The target is the plasmid stabilization system protein ParE from Cyclobacteriaceae.

Target sequence: MDERVIWTDEAEDQFFNVLDYWKNRTQSYSYPIKIKEELDQRILFILENPLIGKESEIPGVRSLNFLKYFKIIYGIYKGQLVILNFWDMRQDPEGNPFS

Starting binder, a nanobody numbered sequentially along its chain: QVQLQESGGGLVQAGGSLRLSCAASGRISSNDVMGWFRQAPGKEREFVAAISTSDGSTKYVDSVKGRFTISRDNSKNTVYLEMNSLKPEDTAVYYCGASILPFRRAGDPDYYVYWGQGTQVTVSS

This is the structural model for those sequences.
């Protein structure tokens, strides 16, 4: 069923770093769990509505925001959703356009 | 949210086999990784095996490689742990867990936020 979602190594590391940052900052798993649950709902929504996200300058690459500050960068390739990047727009100075 | 229920534990002689099952209910599709951990008396819960729900990749602790096999039902929210060539040191309560991290971090118990109640496996010599 969920074989249709693939994470790049970069996106996995970005997701871990965001969850780890908020776990340490809040001293709790509550917000990391909320981030994951909302992310999963957005992923299911994208799987049902592949064109919902904002199209980027790169053909076939889209983005979608959730919980105000988090951004998913993704594409659909051969019927599979590939998560390319994951950002917390408040805290990523390297790749974040708002840093 | 997600509820996990283990079954299949019991008493077995050394060299024997058991098959554990973990049935998940709720929104299991929101969790990409299922894993098995075990806890012997007086010890911390330790990683045994994990499986990715997205591509079926597996990971094992070294002490069980070649003896244990983790698998999942293709269309069901059920994960299995086939345990062969059991040793007395495998005696523990076995817990099924679901992780909020992608598979590369599947051995890290800190982000398994859904747990079953455990099933006892006892291996006699």
């Amino acid at each position: 069923m969920d074989e249709r979602v693939i994470w790049t190594d970069e996106a996995e590391d970005q997701f871990f770093n965001v969850l780890d940052y908020w776990k340490n900052r809040t001293q709790s798993y509550s917000y990391p769990i909320k981030i994951k649950e909302e992310l999963d709902q957005r992923i299911l929504f994208i799987l049902e509505n592949p064109l919902i996200g904002k199209e980027s300058e790169i053909p076939g690459v889209r983005s979608l925001n959730f919980l105000k500050y988090f951004k998913i960068i993704y594409g659909i390739y051969k019927g599979q959703l590939v998560i390319l990047n994951f950002w917390d727009m408040r805290q990523d100075p390297e790749g974040n356009p708002f840093s | 949210q997600v509820q996990l229920q283990e079954s299949g534990g019991g008493l077995v002689q050394a060299g024997g086999s058991l098959r554990l099952s973990c049935a998940a209910s709720g929104r299991i599709s929101s969790n990409d990784v299922m894993g098995w951990f075990r806890q012997a008396p007086g010890k911390e819960r330790e990683f045994v095996a994990a499986i990715s729900t997205s591509d079926g990749s597996t990971k094992y602790v070294d002490s069980v490689k070649g003896r244990f096999t983790i698998s999942r039902d293709n269309s069901k929210n059920t994960v299995y742990l086939e345990m062969n060539s059991l040793k007395p040191e495998d005696t523990a309560v076995y817990y099924c867990g679901a992780s909020i991290l992608p598979f590369r971090r599947a051995g890290d118990p800190d982000y398994y936020v859904y747990w079953g109640q455990g099933t006892q496996v006892t291996v006699s010599s």

All structures and effects on binding described here are computed predictions, not measurements.

## Design 1: positions 102, 110 and 111

Problem: Does the binder edit Pro102Lys/Asp110Trp/Tyr111Leu improve recognition of the target?

Solution: No, predicted recognition worsens, and the starting binder stays. In its CDR3 loop, Pro102 rests on target Glu12 and Phe15, and the backbone of Asp110 hydrogen-bonds to target Tyr29. Tyr111 lies against target Phe16, Leu19, Asp20, Lys23 and Tyr29, and hydrogen-bonds to Asp20, which a leucine side chain cannot do. The variant cannot be placed reliably, and no single edit can be blamed.

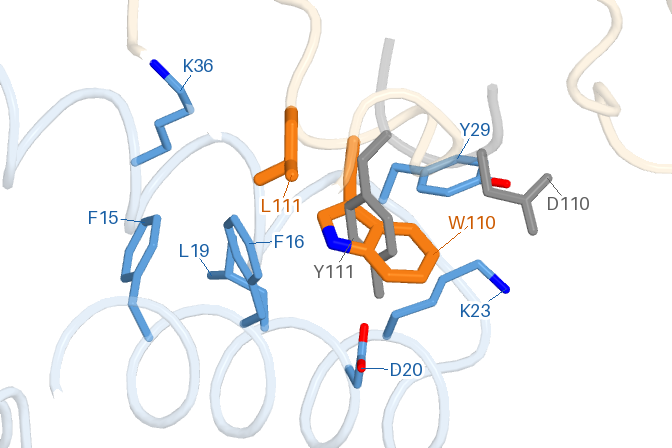
Tyr111Leu and Asp110Trp near target Phe16, Asp20, Lys23 and Tyr29, with old side chains gray, new ones orange and target residues blue. Throughout, dashed lines are the polar contacts of just the one model drawn; a bond that most other predictions lack is treated as absent in the text.

## Design 2: position 101

Problem: How does Leu101Phe, in CDR3, alter the way the binder recognises the target?

Solution: Predicted recognition improves, making this the best design so far. Leucine reaches only target Phe16, whereas phenylalanine also meets Leu19, Asp20, Lys23 and Tyr29. The larger ring probably fills this partly hydrophobic patch better. Binder Tyr111 gives up target Tyr29, but binder Pro102 and Arg104 now touch target Phe16, and Arg104 hydrogen-bonds to target Asn17.

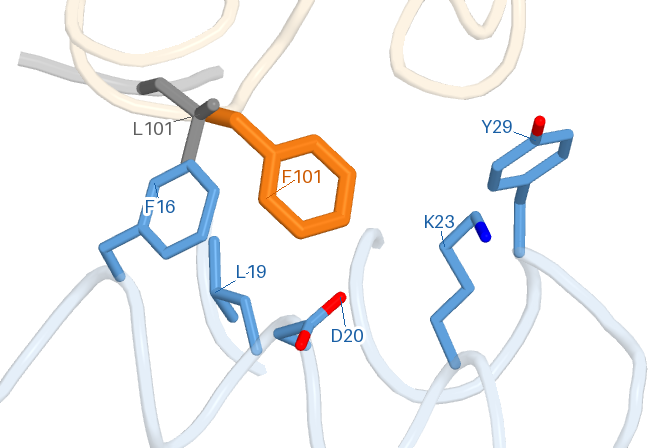
Leu101Phe beside target Phe16, Leu19, Asp20, Lys23 and Tyr29.

## Design 3: position 114

Problem: Rank Tyr114His, in CDR3, against the best design so far: which should bind more strongly?

Solution: The best design so far is predicted to bind more strongly, so tyrosine stays. Both rings only graze target Ile33, which explains little. The losses lie elsewhere: binder Pro102 leaves target Phe15, binder Arg104 loses its hydrogen bond to target Asn17, and binder Asp110 loses a salt bridge to target Lys23. Tyrosine may help hold the loop in position.

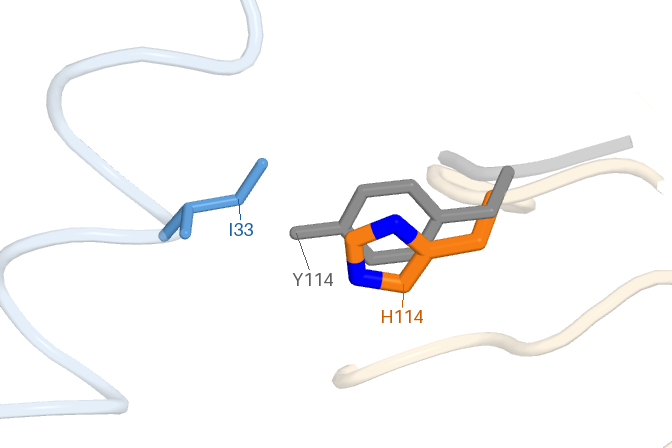
Tyr114His near target Ile33.

## Design 4: position 105

Problem: What effect does Arg105Gly, in CDR3, have on how well the binder recognises the target?

Solution: Predicted recognition improves greatly, and the edit is kept. Arginine lies against target Phe16, while glycine hardly reaches it. The one new contact, between binder Arg72 and target Met1, does not explain so large a gain. Removing a bulky, charged side chain may relieve crowding, or glycine may allow a more favorable turn.

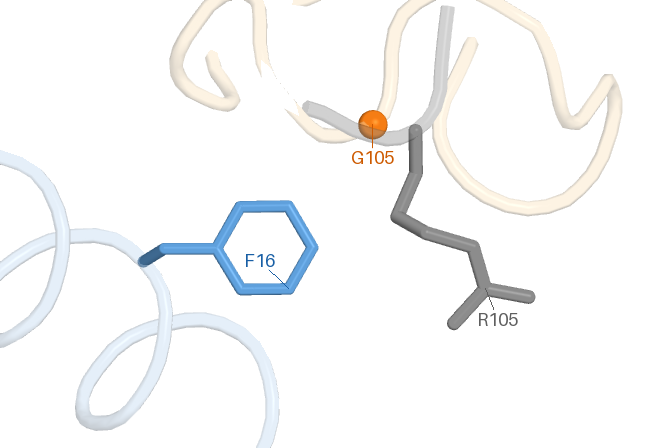
Arg105Gly near target Phe16.

## Design 5: position 30

Problem: Does Ser30Val, in CDR1, damage the interface?

Solution: No, predicted binding holds about level, and the edit is not adopted. Serine skims target Asp2 and Val5, whereas valine sits against target Glu37, which also gains a salt bridge with binder Arg27. Meanwhile, binder Ser29 loses its hydrogen bond to target Lys36, and binder Arg72 leaves target Met1. The gains and losses seem to cancel.

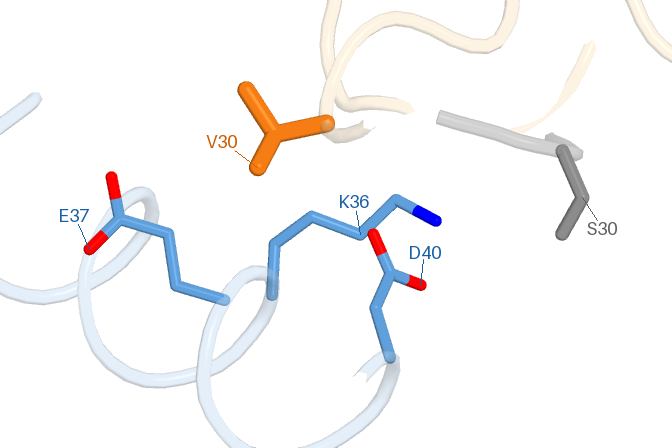
Ser30Val near target Lys36, Glu37 and Asp40, with the old binder laid onto the new pose.

## Design 6: position 104

Problem: Does Arg104Tyr, in CDR3, improve recognition of the target?

Solution: No, predicted recognition worsens sharply, so arginine stays. It forms a salt bridge with target Asp13. Tyrosine hydrogen-bonds to the same residue and leans on both it and target Phe16, while binder Arg72 loses target Met1. A neutral hydrogen bond and extra packing appear to be poor substitutes for a positive charge at this acidic spot.

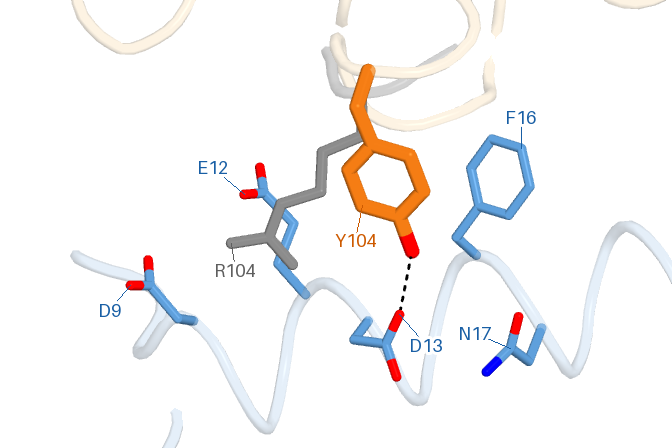
Arg104Tyr beside target Glu12, Asp13, Phe16 and Asn17.

## Design 7: position 100

Problem: How does Ile100Trp, in CDR3, alter recognition of the target?

Solution: Predicted recognition becomes far worse, and the edit is dropped. Isoleucine nestles among target Leu19, Pro32, Ile33 and Lys36, a largely greasy setting that suits a branched aliphatic side chain. With tryptophan, no dependable arrangement of the complex emerges. Its double ring is probably too bulky for the space.

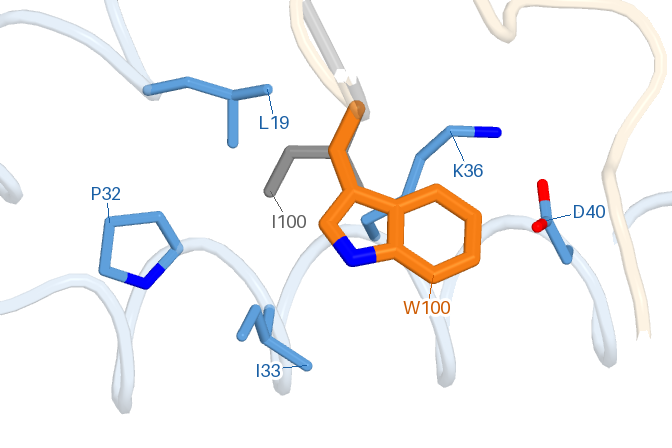
Ile100Trp among target Leu19, Pro32, Ile33 and Lys36.

## Design 8: position 101

Problem: Rank Phe101Val against the best design so far: which should bind more strongly?

Solution: The best design so far is predicted to bind far more strongly, so phenylalanine stays. Valine keeps target Phe16 and Leu19 but falls short of Asp20, Lys23 and Tyr29. Binder Asp110 also loses its salt bridge to target Lys23, and binder Tyr111 no longer rests on target Asp20. Together with the leucine result, this suggests that the site needs the reach of a ring as well as hydrophobicity.

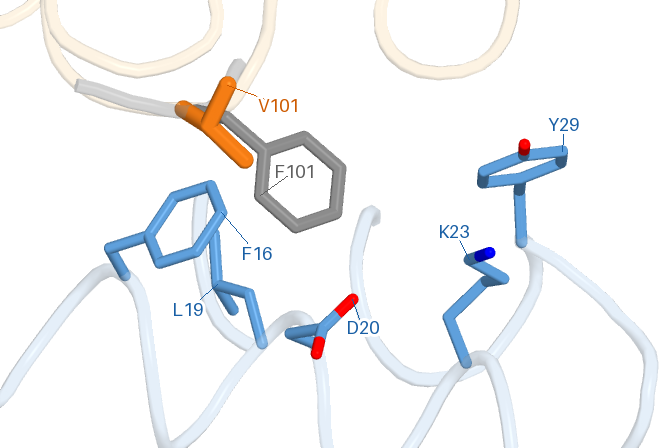
Phe101Val beside target Phe16, Leu19, Asp20, Lys23 and Tyr29.

## Design 9: positions 31, 102 and 114

Problem: What effect does Asn31Gln/Pro102Tyr/Tyr114Pro have on recognition of the target?

Solution: Predicted recognition suffers badly, and none of the edits is kept. Beforehand, Asn31 in CDR1 touches target Trp7 and hydrogen-bonds to target Lys36. In CDR3, Pro102 fits against target Glu12, Phe15 and Phe16, and Tyr114 brushes target Ile33. The variant's position on the target is too uncertain to assign contacts. Removing one proline and adding another could reshape CDR3, but the three effects cannot be separated.

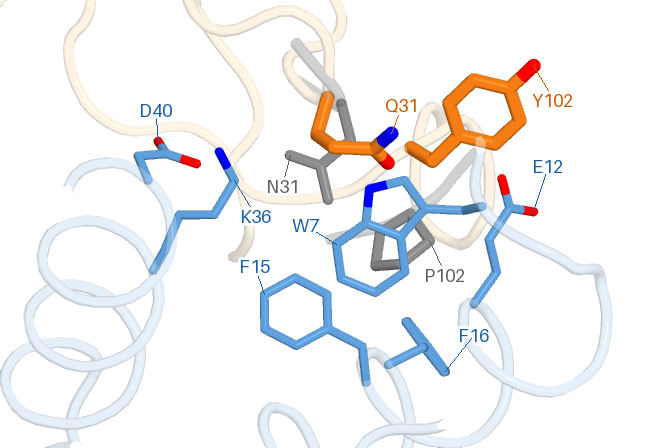
Pro102Tyr and Asn31Gln near target Trp7, Glu12, Phe15, Phe16 and Lys36.

## Design 10: position 104

Problem: Does Arg104Pro damage the interface?

Solution: Yes, predicted binding suffers greatly, and arginine again stays. The salt bridge to target Asp13 gives way to a simple contact with target Glu12, and binder Ile100 slips off target Leu19. Proline may also distort the loop, but it shares a lack of positive charge with tyrosine, which points to the lost salt bridge as a common cause.

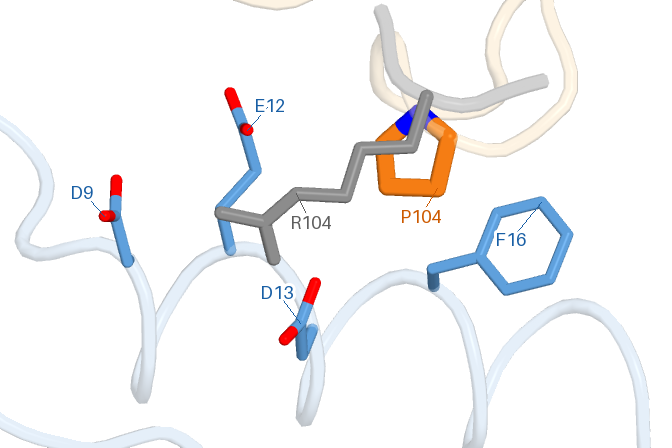
Arg104Pro beside target Asp9, Glu12, Asp13 and Phe16.

## Design 11: position 53

Problem: Does Thr53Val, in CDR2, improve recognition of the target?

Solution: No, predicted recognition is about the same, and threonine stays. It rests against target Met1, whereas the similarly shaped valine makes only a glancing contact. Binder Arg72 also leaves Met1. These contacts with the tip of the target chain seem to contribute little.

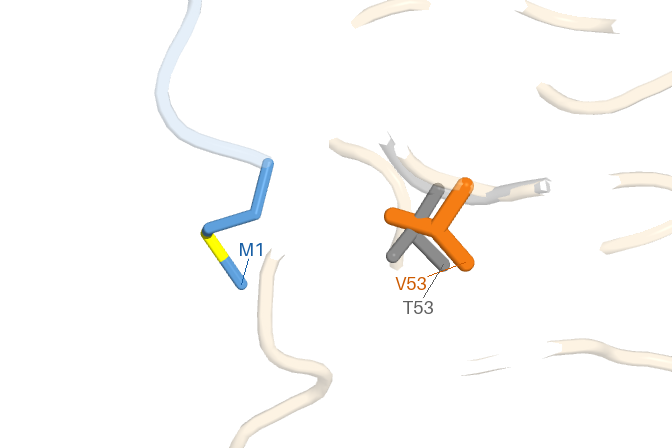
Thr53Val near target Met1.

## Design 12: positions 30, 32 and 113

Problem: How does Ser30Thr/Asp32Trp/Val113Pro alter recognition of the target?

Solution: Predicted recognition improves, and all three edits enter the best design so far. In CDR1, Asp32's salt bridge to target Lys36 is traded for a tryptophan that spreads across target Met1, Trp7, Glu12, Phe15 and Lys36. Where Ser30 made only faint contacts, Thr30 touches target Glu37 and hydrogen-bonds through its backbone to target Lys36. In CDR3, Pro113 keeps valine's contact with target Tyr29 but gives up Ile33.

Binder Ser54 takes over from Arg72 in touching target Met1, and binder Ser29 loses hydrogen bonds to target Lys36 and Asp40. Tryptophan's fit against an aromatic patch is a plausible source of the gain, but no design isolates it.

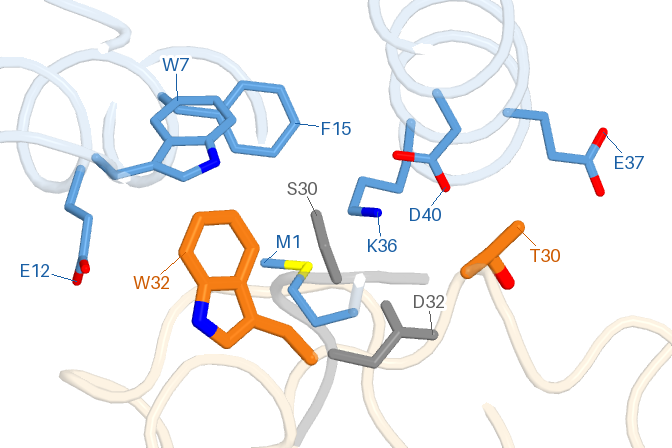
Asp32Trp and Ser30Thr near target Met1, Trp7, Glu12, Phe15, Lys36 and Glu37.

## Design 13: position 110

Problem: Rank Asp110Leu, in CDR3, against the best design so far: which should bind more strongly?

Solution: Neither; they look equivalent in the prediction, and aspartate stays. Leucine loses the salt bridge to target Lys23 but preserves the backbone hydrogen bond to target Tyr29. This charge pair apparently adds little, perhaps because water competes for both partners.

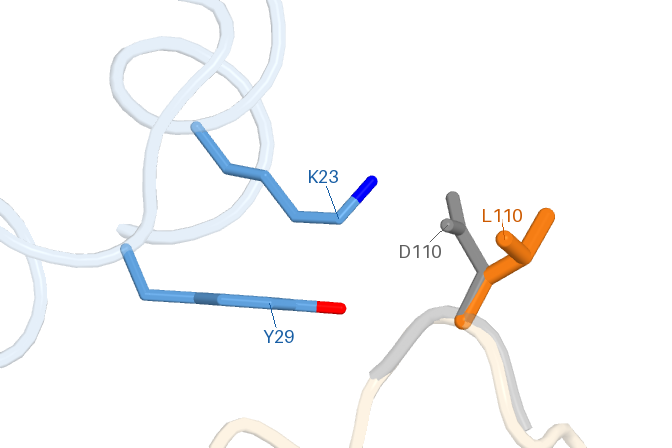
Asp110Leu beside target Lys23 and Tyr29.

## Design 14: position 101

Problem: What effect does Phe101Val have on recognition now that the binder carries Thr30, Trp32 and Pro113?

Solution: Predicted recognition again falls steeply, and phenylalanine stays. Here its ring contacts target Phe16, Leu19, Lys23 and Tyr29, while the valine variant yields no trustworthy model of the complex. The added CDR1 contacts do not seem to compensate for underfilling this site.

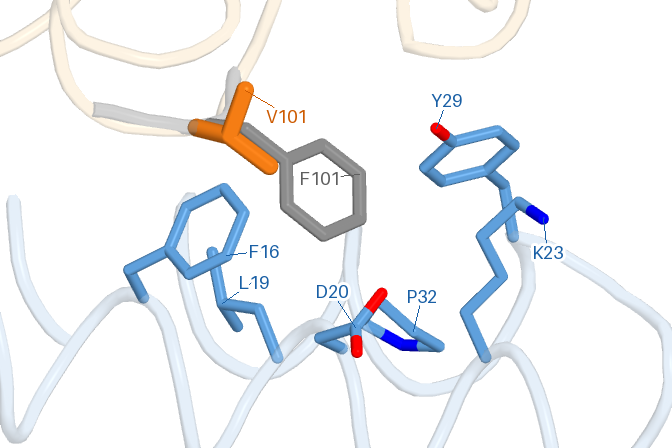
Phe101Val near target Phe16, Leu19, Lys23 and Tyr29.

## Design 15: positions 102, 109 and 114

Problem: Does Pro102Asp/Pro109Thr/Tyr114Arg, all in CDR3, damage the interface?

Solution: Yes, predicted binding is far weaker, and the edits are discarded. Pro102 sits against target Phe15 and Phe16; aspartate keeps only Phe16 and brings its negative charge close to target Asp13. Position 109 grazes target Tyr29 before and after, and Arg114 largely loses tyrosine's contact with target Ile33. Binder Thr30, Trp32 and Arg104 also lose contact with target Glu37, Phe15 and Phe16, respectively. Charge repulsion is a likely contributor, though the other edits may matter too.

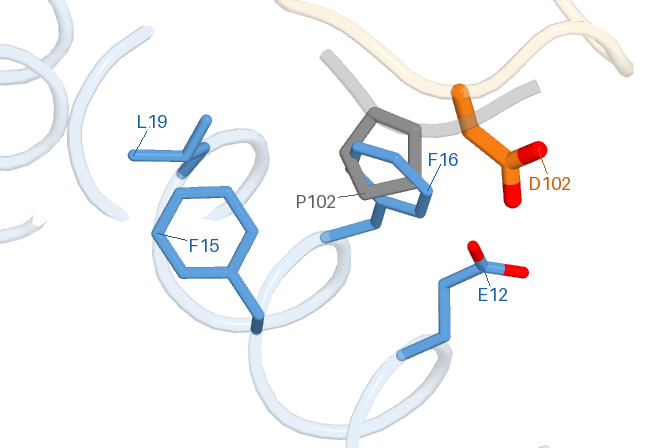
Pro102Asp beside target Glu12, Phe15, Phe16 and Leu19.

## Design 16: position 30

Problem: Does Thr30Asn, in CDR1, improve recognition of the target?

Solution: No, predicted recognition is essentially unchanged, and threonine stays. Asparagine keeps the backbone hydrogen bond to target Lys36 and loses the contact with target Glu37. As with the earlier valine, the choice of side chain here seems to matter little.

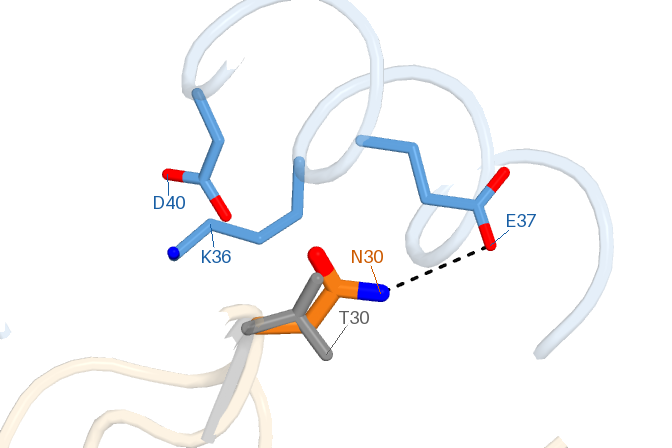
Thr30Asn near target Lys36, Glu37 and Asp40.

## The best design and what the target favors

Design 12 is the best overall, carrying Ser30Thr/Asp32Trp/Leu101Phe/Arg105Gly/Val113Pro. Its interface is modelled with confidence, and it is predicted to bind far better than the starting binder.

Final sequence: QVQLQESGGGLVQAGGSLRLSCAASGRISTNWVMGWFRQAPGKEREFVAAISTSDGSTKYVDSVKGRFTISRDNSKNTVYLEMNSLKPEDTAVYYCGASIFPFRGAGDPDYYPYWGQGTQVTVSS

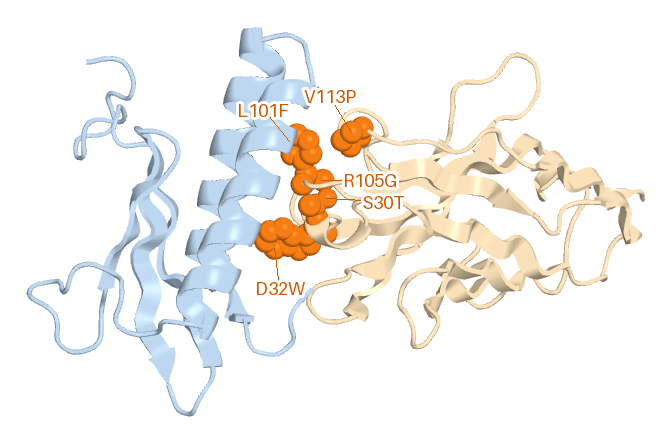
The whole final complex, with the target pale blue, the binder pale orange and side chains that differ from the start shown as orange spheres.

The predictions favor a binder whose CDR3 covers the target's hydrophobic helical surface and answers its acidic edge. That means phenylalanine at binder position 101 against target Phe16, Leu19, Lys23 and Tyr29; a compact aliphatic residue such as isoleucine at 100 against target Pro32, Ile33 and Lys36; and arginine at 104 paired with target Asp13. Glycine is strongly preferred to arginine at 105, and tyrosine to histidine at 114.

Less certain, because they were only changed in groups, are binder Trp32 against target Trp7 and Phe15, Pro102 against target Phe15 and Phe16, Tyr111 hydrogen-bonded to target Asp20, and Pro113 against target Tyr29. Binder positions 30, 53 and 110 tolerate the single edits tried.

The predictions argue against tryptophan's bulk at binder position 100, a smaller side chain at 101, losing the positive charge at 104 and, more tentatively, replacing Pro102, especially with a negative charge near target Asp13.